Researcher: The target is a putative pterin-4-alpha-carbinolamine dehydratase from Streptomyces solincola: MGTLAADEVRHRLETMPGWVSDGAGLSKVFRSESFDMSIDFVVAVAELCVEANHHPDLHVRDKRLVTVVFRTRRYGSVTAVDFDLARRVDALFHRMNAI

The starting nanobody, numbered sequentially along its chain, is: QVQLVETGGGLVQAGGSLRLSCAASGNISSIDIGGWYRQAPGKQRELVAAIIRKRFISYADSVQGRFTISRDNAKNAVYLQMNSLTPEDTAVYFCNAEVFEDNEDGEPQDYWGQGTQVTVSS

Modelled complex:
Amino acid sequence: MGTLAADEVRHRLETMPGWVSDGAGLSKVFRSESFDMSIDFVVAVAELCVEANHHPDLHVRDKRLVTVVFRTRRYGSVTAVDFDLARRVDALFHRMNAI
Amino acid sequence: QVQLVETGGGLVQAGGSLRLSCAASGNISSIDIGGWYRQAPGKQRELVAAIIRKRFISYADSVQGRFTISRDNAKNAVYLQMNSLTPEDTAVYFCNAEVFEDNEDGEPQDYWGQGTQVTVSS
């Protein structure tokens, strides 16, 4: 439930390309093939996160760039829930681009 | 270990309908990503329909408008309603799902059912 120690955050990130953790939280930028795909991706991420009651910031820029941010609620590290959702977000994006 | 079990296949006359069901066994968590594939004799397995979460749905051109994929979150099940069947729909149909294992940040695992035969006669 609580925040993860810095060593644990570092270890988890080793298997999660493109995700970064800083003072703002856990984030990644995704590049879609079109604006329509960016919106479809945002909707899928929103559906996932609403079900989890764990709401990220979502930014669509330049039509194809989607940034997903799991902000740190407390001064400190990210949580295990942040990482669980980030892995699921990666899976959604990967499958949407393979179809 | 997760197993996917397909049901609902069989023999049907052209113009008929079938509903395929895919349920996970072994107390699986929710299925975020599901799909149906088919393989006719002498052909490669092809995607028939895919569903991601609730609203992202894709169909093969050959089944668009005739088949409907859906998902039941409460039952961890994926369905394929097949209407207006033709002999060209004859194939073994396979359920596919991606599931995260409790392997500490492991990659999602692809699971496949053993397949269910659909035969459409003239």

Modeller: All the structures and binding outcomes here are computed, not measured.

Researcher: In which direction does I52K+D105N push predicted binding?

Modeller: Sharply downward, with no reliable bound structure. Binder I52, in CDR2, rests against target R95, M96 and I99, while D105, in CDR3, only grazes the target. A positive lysine probably suits that greasy, arginine-edged patch poorly, though the two substitutions aren't separated.

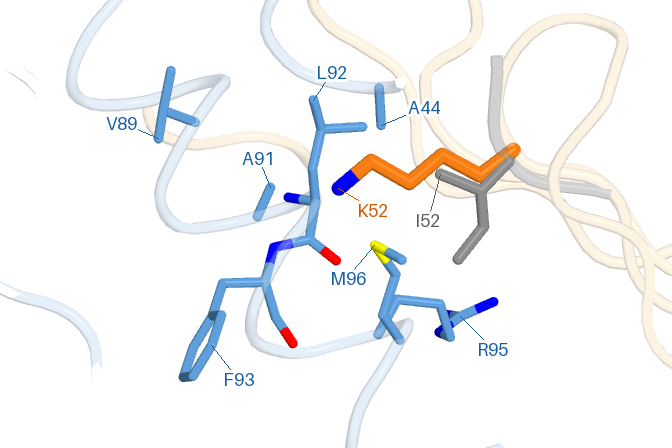
I52K laid onto the parent's pose, with the old side chain gray, the new one orange, and target residues including L92, R95 and M96 blue. Only one of the repeated predictions is pictured each time, with dashes for its possible hydrogen bonds; the discussion ignores those that don't recur across predictions.

Researcher: Does F56P+P108D+D110T make this a weaker binder?

Modeller: Yes, much weaker in the prediction, and its placement becomes uncertain. It removes the CDR2 ring covering target M37, D40, M96 and I99, along with a CDR3 salt bridge to target R95. Proline might also distort CDR2.

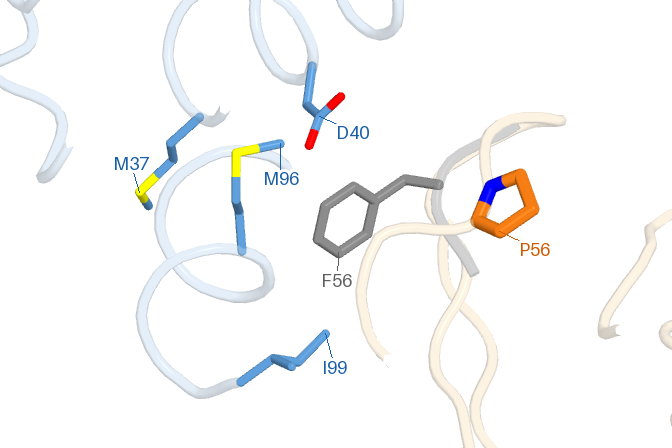
F56P beside target M37, D40, M96 and I99.

Researcher: Would ordering D32L+I52F give me a better binder?

Modeller: No, a far worse one is expected, with no convincing complex. Leucine cannot replace the salt bridge from CDR1's D32 to target R88, and phenylalanine may be too bulky at binder position 52.

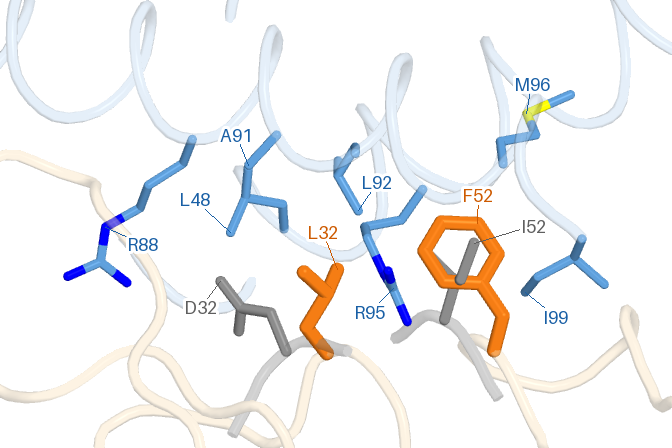
D32L+I52F near target R88, L92, R95 and M96.

Researcher: Claim: P108I+D110E binds better than the parent sequence. Agree or disagree?

Modeller: Agree, it is predicted to bind far better. In CDR3, P108 only brushes target A91, whereas I108 lies against target R87 and R88. Binder E110 keeps the salt bridge to target R95. Covering the arginines' hydrocarbon stems plausibly helps, as might glutamate's longer reach. Both substitutions enter the parent sequence.

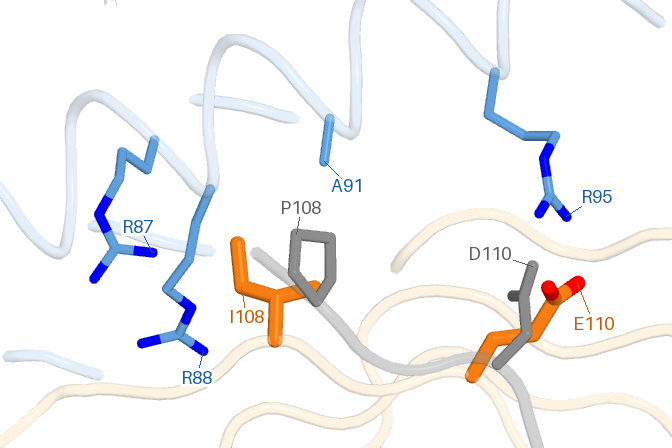
P108I+D110E by target R87, R88 and R95, with the old binder laid onto the new pose.

Researcher: Which way does E98Y+F100W move binding?

Modeller: Steeply down, by prediction. In CDR3, Y98 touches target R95 but lacks E98's salt bridge, while W100 meets target D84 and R88 just as F100 does. The lost charge pair or the added bulk could be responsible.

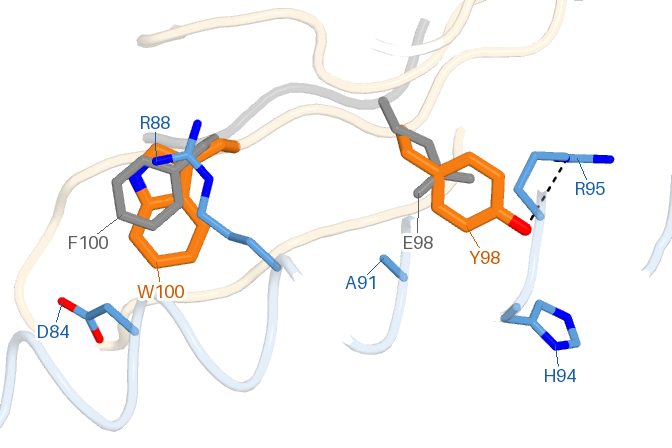
E98Y+F100W near target D84, R88 and R95.

Researcher: Does I33D+K54Y weaken binding?

Modeller: Yes, predicted binding is much weaker. Binder D33 gains a salt bridge to target R95, and Y54 a hydrogen bond to target E51, but CDR1 loses I33's contact with target L92. Placing a carboxylate beside a hydrophobic surface may cost more than the new bonds repay.

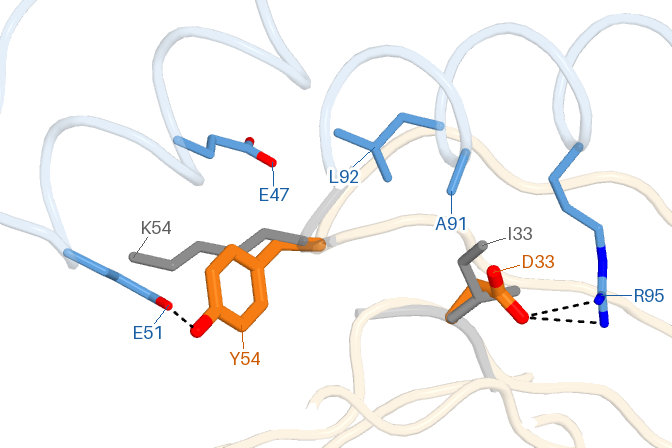
I33D+K54Y with target E47, E51, L92 and R95.

Researcher: Would R55T+Q109G give me a better binder than I have now?

Modeller: Yes, a better one is predicted. In CDR2, T55 gives up arginine's salt bridge to target E47 and just skims target V43, but binder R53 now pairs with that glutamate. Binder N73 and N96 gain hydrogen bonds to target E51 and R95, respectively. Binder position 109 has no lasting contact either way, so the benefit may be indirect. Both substitutions carry forward.

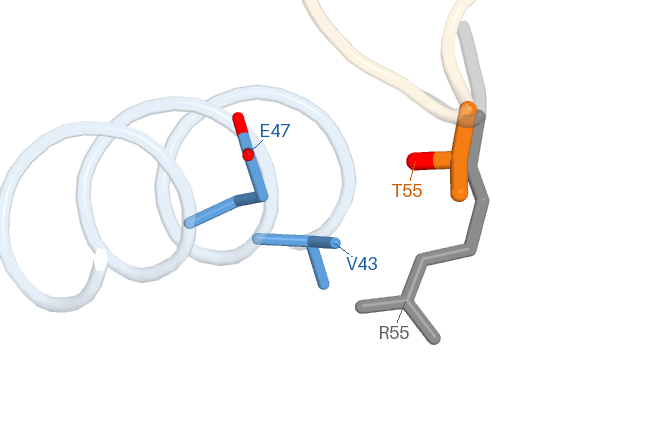
R55T beside target V43 and E47.

Researcher: Claim: S30D+N96F+F100V beats the parent sequence. Agree?

Modeller: Disagree; it is modelled to bind worse. Binder D30 pairs with target R88 but sits near the like-charged target E51. In CDR3, F96 loses the hydrogen bond to target R95, and the smaller V100 no longer reaches target D84. Any of these drawbacks could contribute.

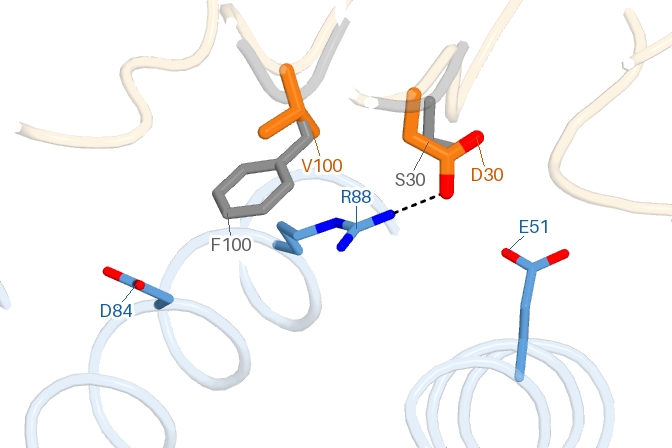
S30D+F100V near target E51, D84 and R88.

Researcher: In which direction does E98D+G106L push binding?

Modeller: Far downward, as computed. Binder D98 retains the salt bridge to target R95, while L106 trades a backbone hydrogen bond to target R87 for contact with target D84. CDR3 may need glycine's flexibility, but the contacts alone don't explain so large a drop.

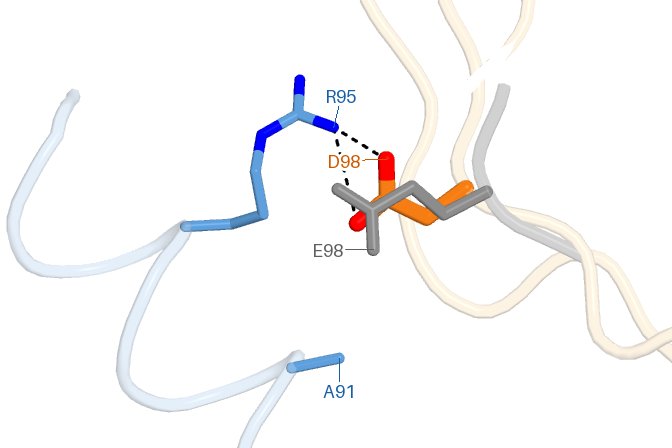
E98D beside target A91 and R95.

Researcher: Is D32W+I52Y+F100D a weaker binder?

Modeller: Yes, far weaker by prediction, with no dependable binding position. The binder loses D32's salt bridge to target R88, may crowd position 52, and swaps the ring beside target D84 for a potentially repelling acid.

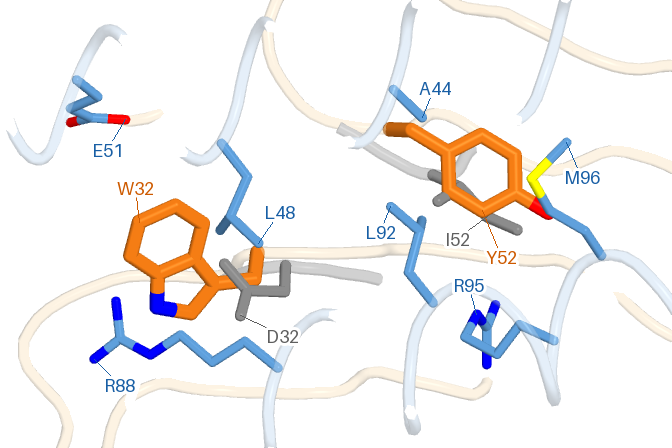
D32W+I52Y among target L48, R88, L92 and M96.

Researcher: Would ordering I108D+E110D get me a better binder?

Modeller: No, a worse one is expected. Binder D108 forms a salt bridge to target R87 but gives up isoleucine's packing against target R87 and R88, and binder G106 loses its backbone hydrogen bond. Binder D110 still pairs with target R95. This suggests, without isolating it, that nonpolar contact serves position 108 better than charge.

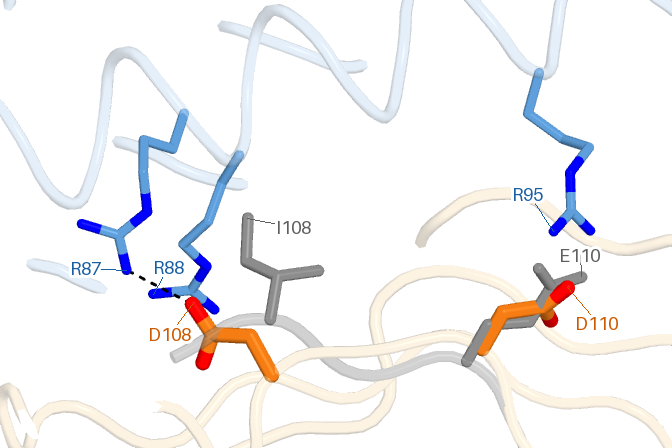
I108D+E110D with target R87, R88 and R95.

Researcher: Claim: A50Y+R53L improves on the parent sequence. Agree or disagree?

Modeller: Disagree; predicted binding is far worse. In CDR2, Y50 gains contact with target I99, and L53 still lies against target E47, L48 and L92. However, arginine's salt bridges to target E47 and E51 vanish, and binder I52 loses contact with target L92 and M96. Either loss could matter.

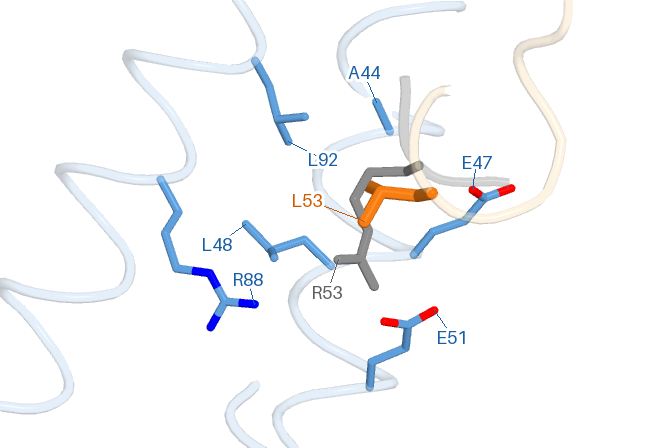
R53L near target E47, L48, E51 and L92.

Researcher: Where does D32Y+A50L+F100L send binding?

Modeller: Far down in the prediction, leaving no trustworthy complex to inspect. Binder D32's pairing with target R88 is again removed, a plausible cause, though the other two substitutions may share the blame.

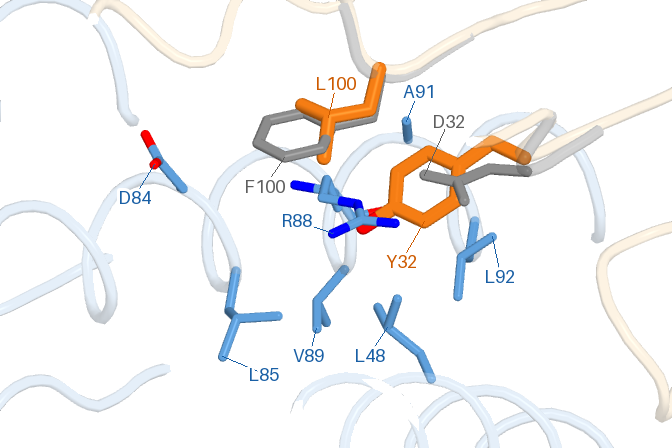
D32Y+F100L laid onto the parent's pose, near target D84, R88 and L92.

Researcher: Does I33G+E110K make binding weaker?

Modeller: No, predicted binding is about unchanged, and the parent sequence stays. Binder G33 gives up packing against target L92 and R95, and K110 loses the salt bridge to that arginine. Binder A50 and I52 gain contact with target I99, perhaps compensating. Neither replaced side chain appears indispensable.

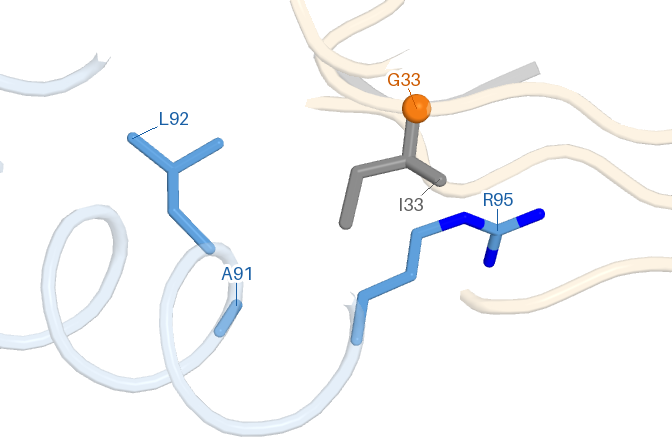
I33G beside target A91, L92 and R95.

Researcher: Would I33G+I52L+R53Y be a better binder to order?

Modeller: No, it is predicted to be worse. Binder L52 adds contact with target A44, but Y53 offers a hydrogen bond to target E51 in place of arginine's salt bridges. Binder F56 also leaves target M37 and M96, and binder E110 parts from target R95, so the cause may be spread out.

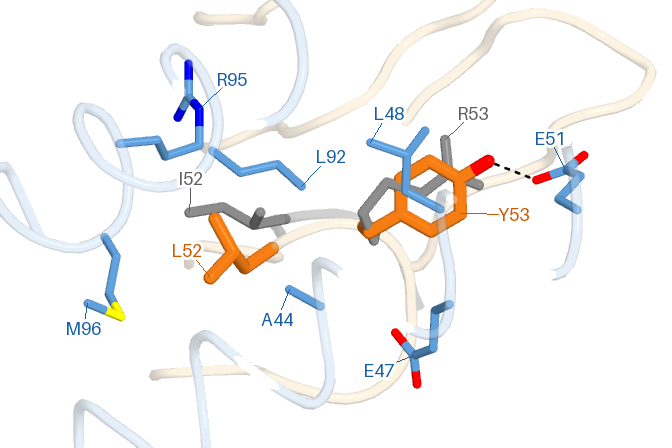
I52L+R53Y among target A44, E47, E51 and L92.

Researcher: Claim: R53Y+S58P outperforms the parent sequence. Agree?

Modeller: Disagree; modelled binding is worse. Binder P58 keeps serine's contact with target I99, while Y53 again lacks the salt bridges to target E47 and E51. Every variant replacing binder R53 falls behind, suggesting that this acidic patch prefers a positive partner.

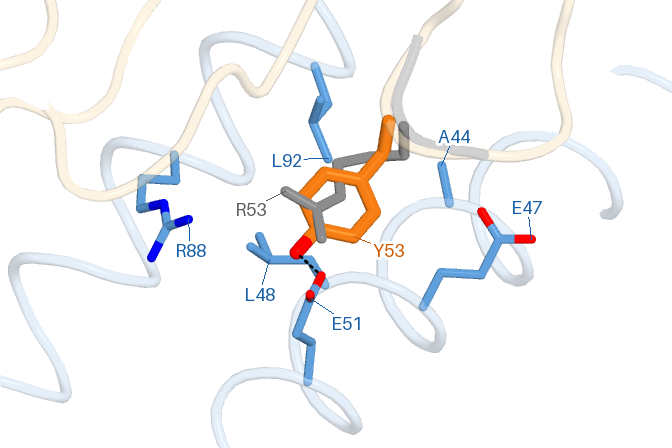
R53Y beside target E47, L48 and E51.

Researcher: In which direction does S30F+D32Y push binding?

Modeller: Strongly downward in the prediction, with no well-defined complex. These CDR1 rings replace a lightly touching serine and the acid paired with target R88. All variants replacing binder D32 lose a reliable pose, which implicates its charge or small size, though it never changes alone.

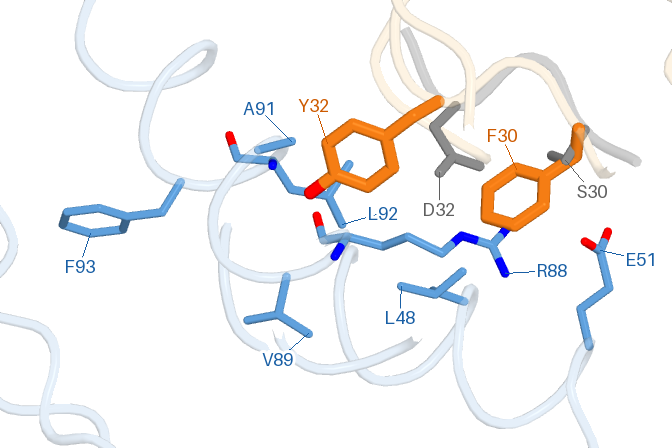
S30F+D32Y laid onto the parent's pose, near target L48, E51 and R88.

Researcher: Does S29Y+I52V+S58K make this a weaker binder?

Modeller: No, a stronger one is predicted. Binder K58 keeps the contact with target I99 and adds a hydrogen bond to its backbone. Binder V52 holds target L92 and M96 while releasing target R95, and CDR1's Y29 merely grazes target R88. The new bond may help, but the credit can't be divided. All three join the parent sequence.

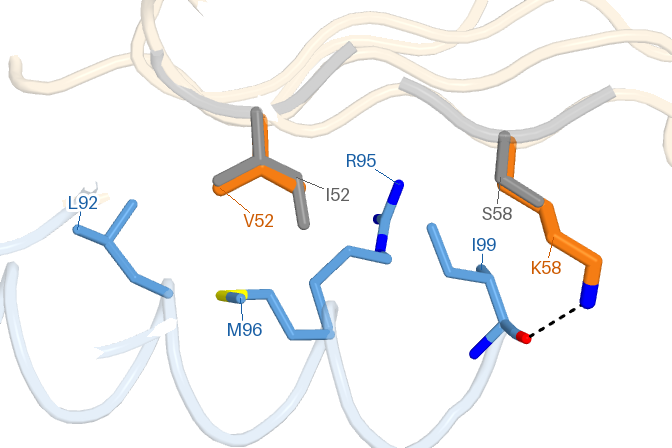
I52V+S58K with target L92, R95, M96 and I99.

Researcher: Would ordering Y29R+S30Y+K58P give me a better binder?

Modeller: No, a much worse one is expected, without a credible docked structure. Proline cannot donate lysine's hydrogen bond to target I99. Binder R29 might also repel target R88, and Y30 might crowd CDR1.

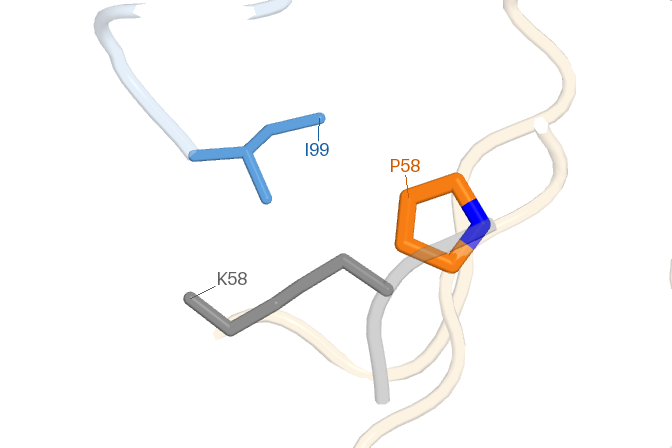
K58P beside target I99.

Researcher: Which design comes out best overall?

Modeller: The one carrying S29Y+I52V+R55T+S58K+P108I+Q109G+D110E. It has a confidently modelled interface and is predicted to bind far better than the start: QVQLVETGGGLVQAGGSLRLSCAASGNIYSIDIGGWYRQAPGKQRELVAAIVRKTFIKYADSVQGRFTISRDNAKNAVYLQMNSLTPEDTAVYFCNAEVFEDNEDGEIGEYWGQGTQVTVSS

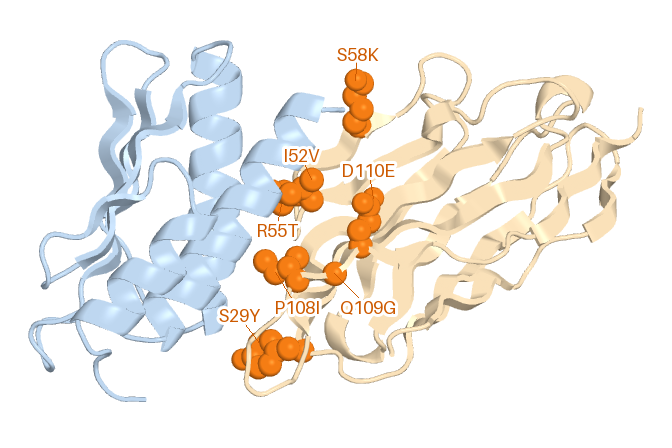
The whole final complex, with the target pale blue, the binder pale orange, and side chains that differ from the start as orange spheres.

Researcher: What does this target want from a binder?

Modeller: The predictions favor a hydrophobic center bordered by matched charges, although substitutions always come in groups, so individual roles are inferred. In CDR2, they favor compact valine or isoleucine at 52 against target L92 and M96, and aromatic F56 across target M37, D40, M96 and I99. Binder R53 pairs with target E47 and E51, and binder K58 reaches the backbone of target I99.

In CDR1, they favor a small acid, D32, facing target R88. In CDR3, they favor polar N96 and acidic E98 at target R95, with nonpolar F100 and I108 and flexible G106 along target D84, R87 and R88. Binder I33 and E110 seem more negotiable.

They disfavor binders with lysine or aromatic rings at 52, bulky uncharged residues at 32, a neutral residue at 53, or proline at 56 or 58. They also caution against trading hydrophobic packing for a new salt bridge, as aspartate does at binder positions 33 and 108.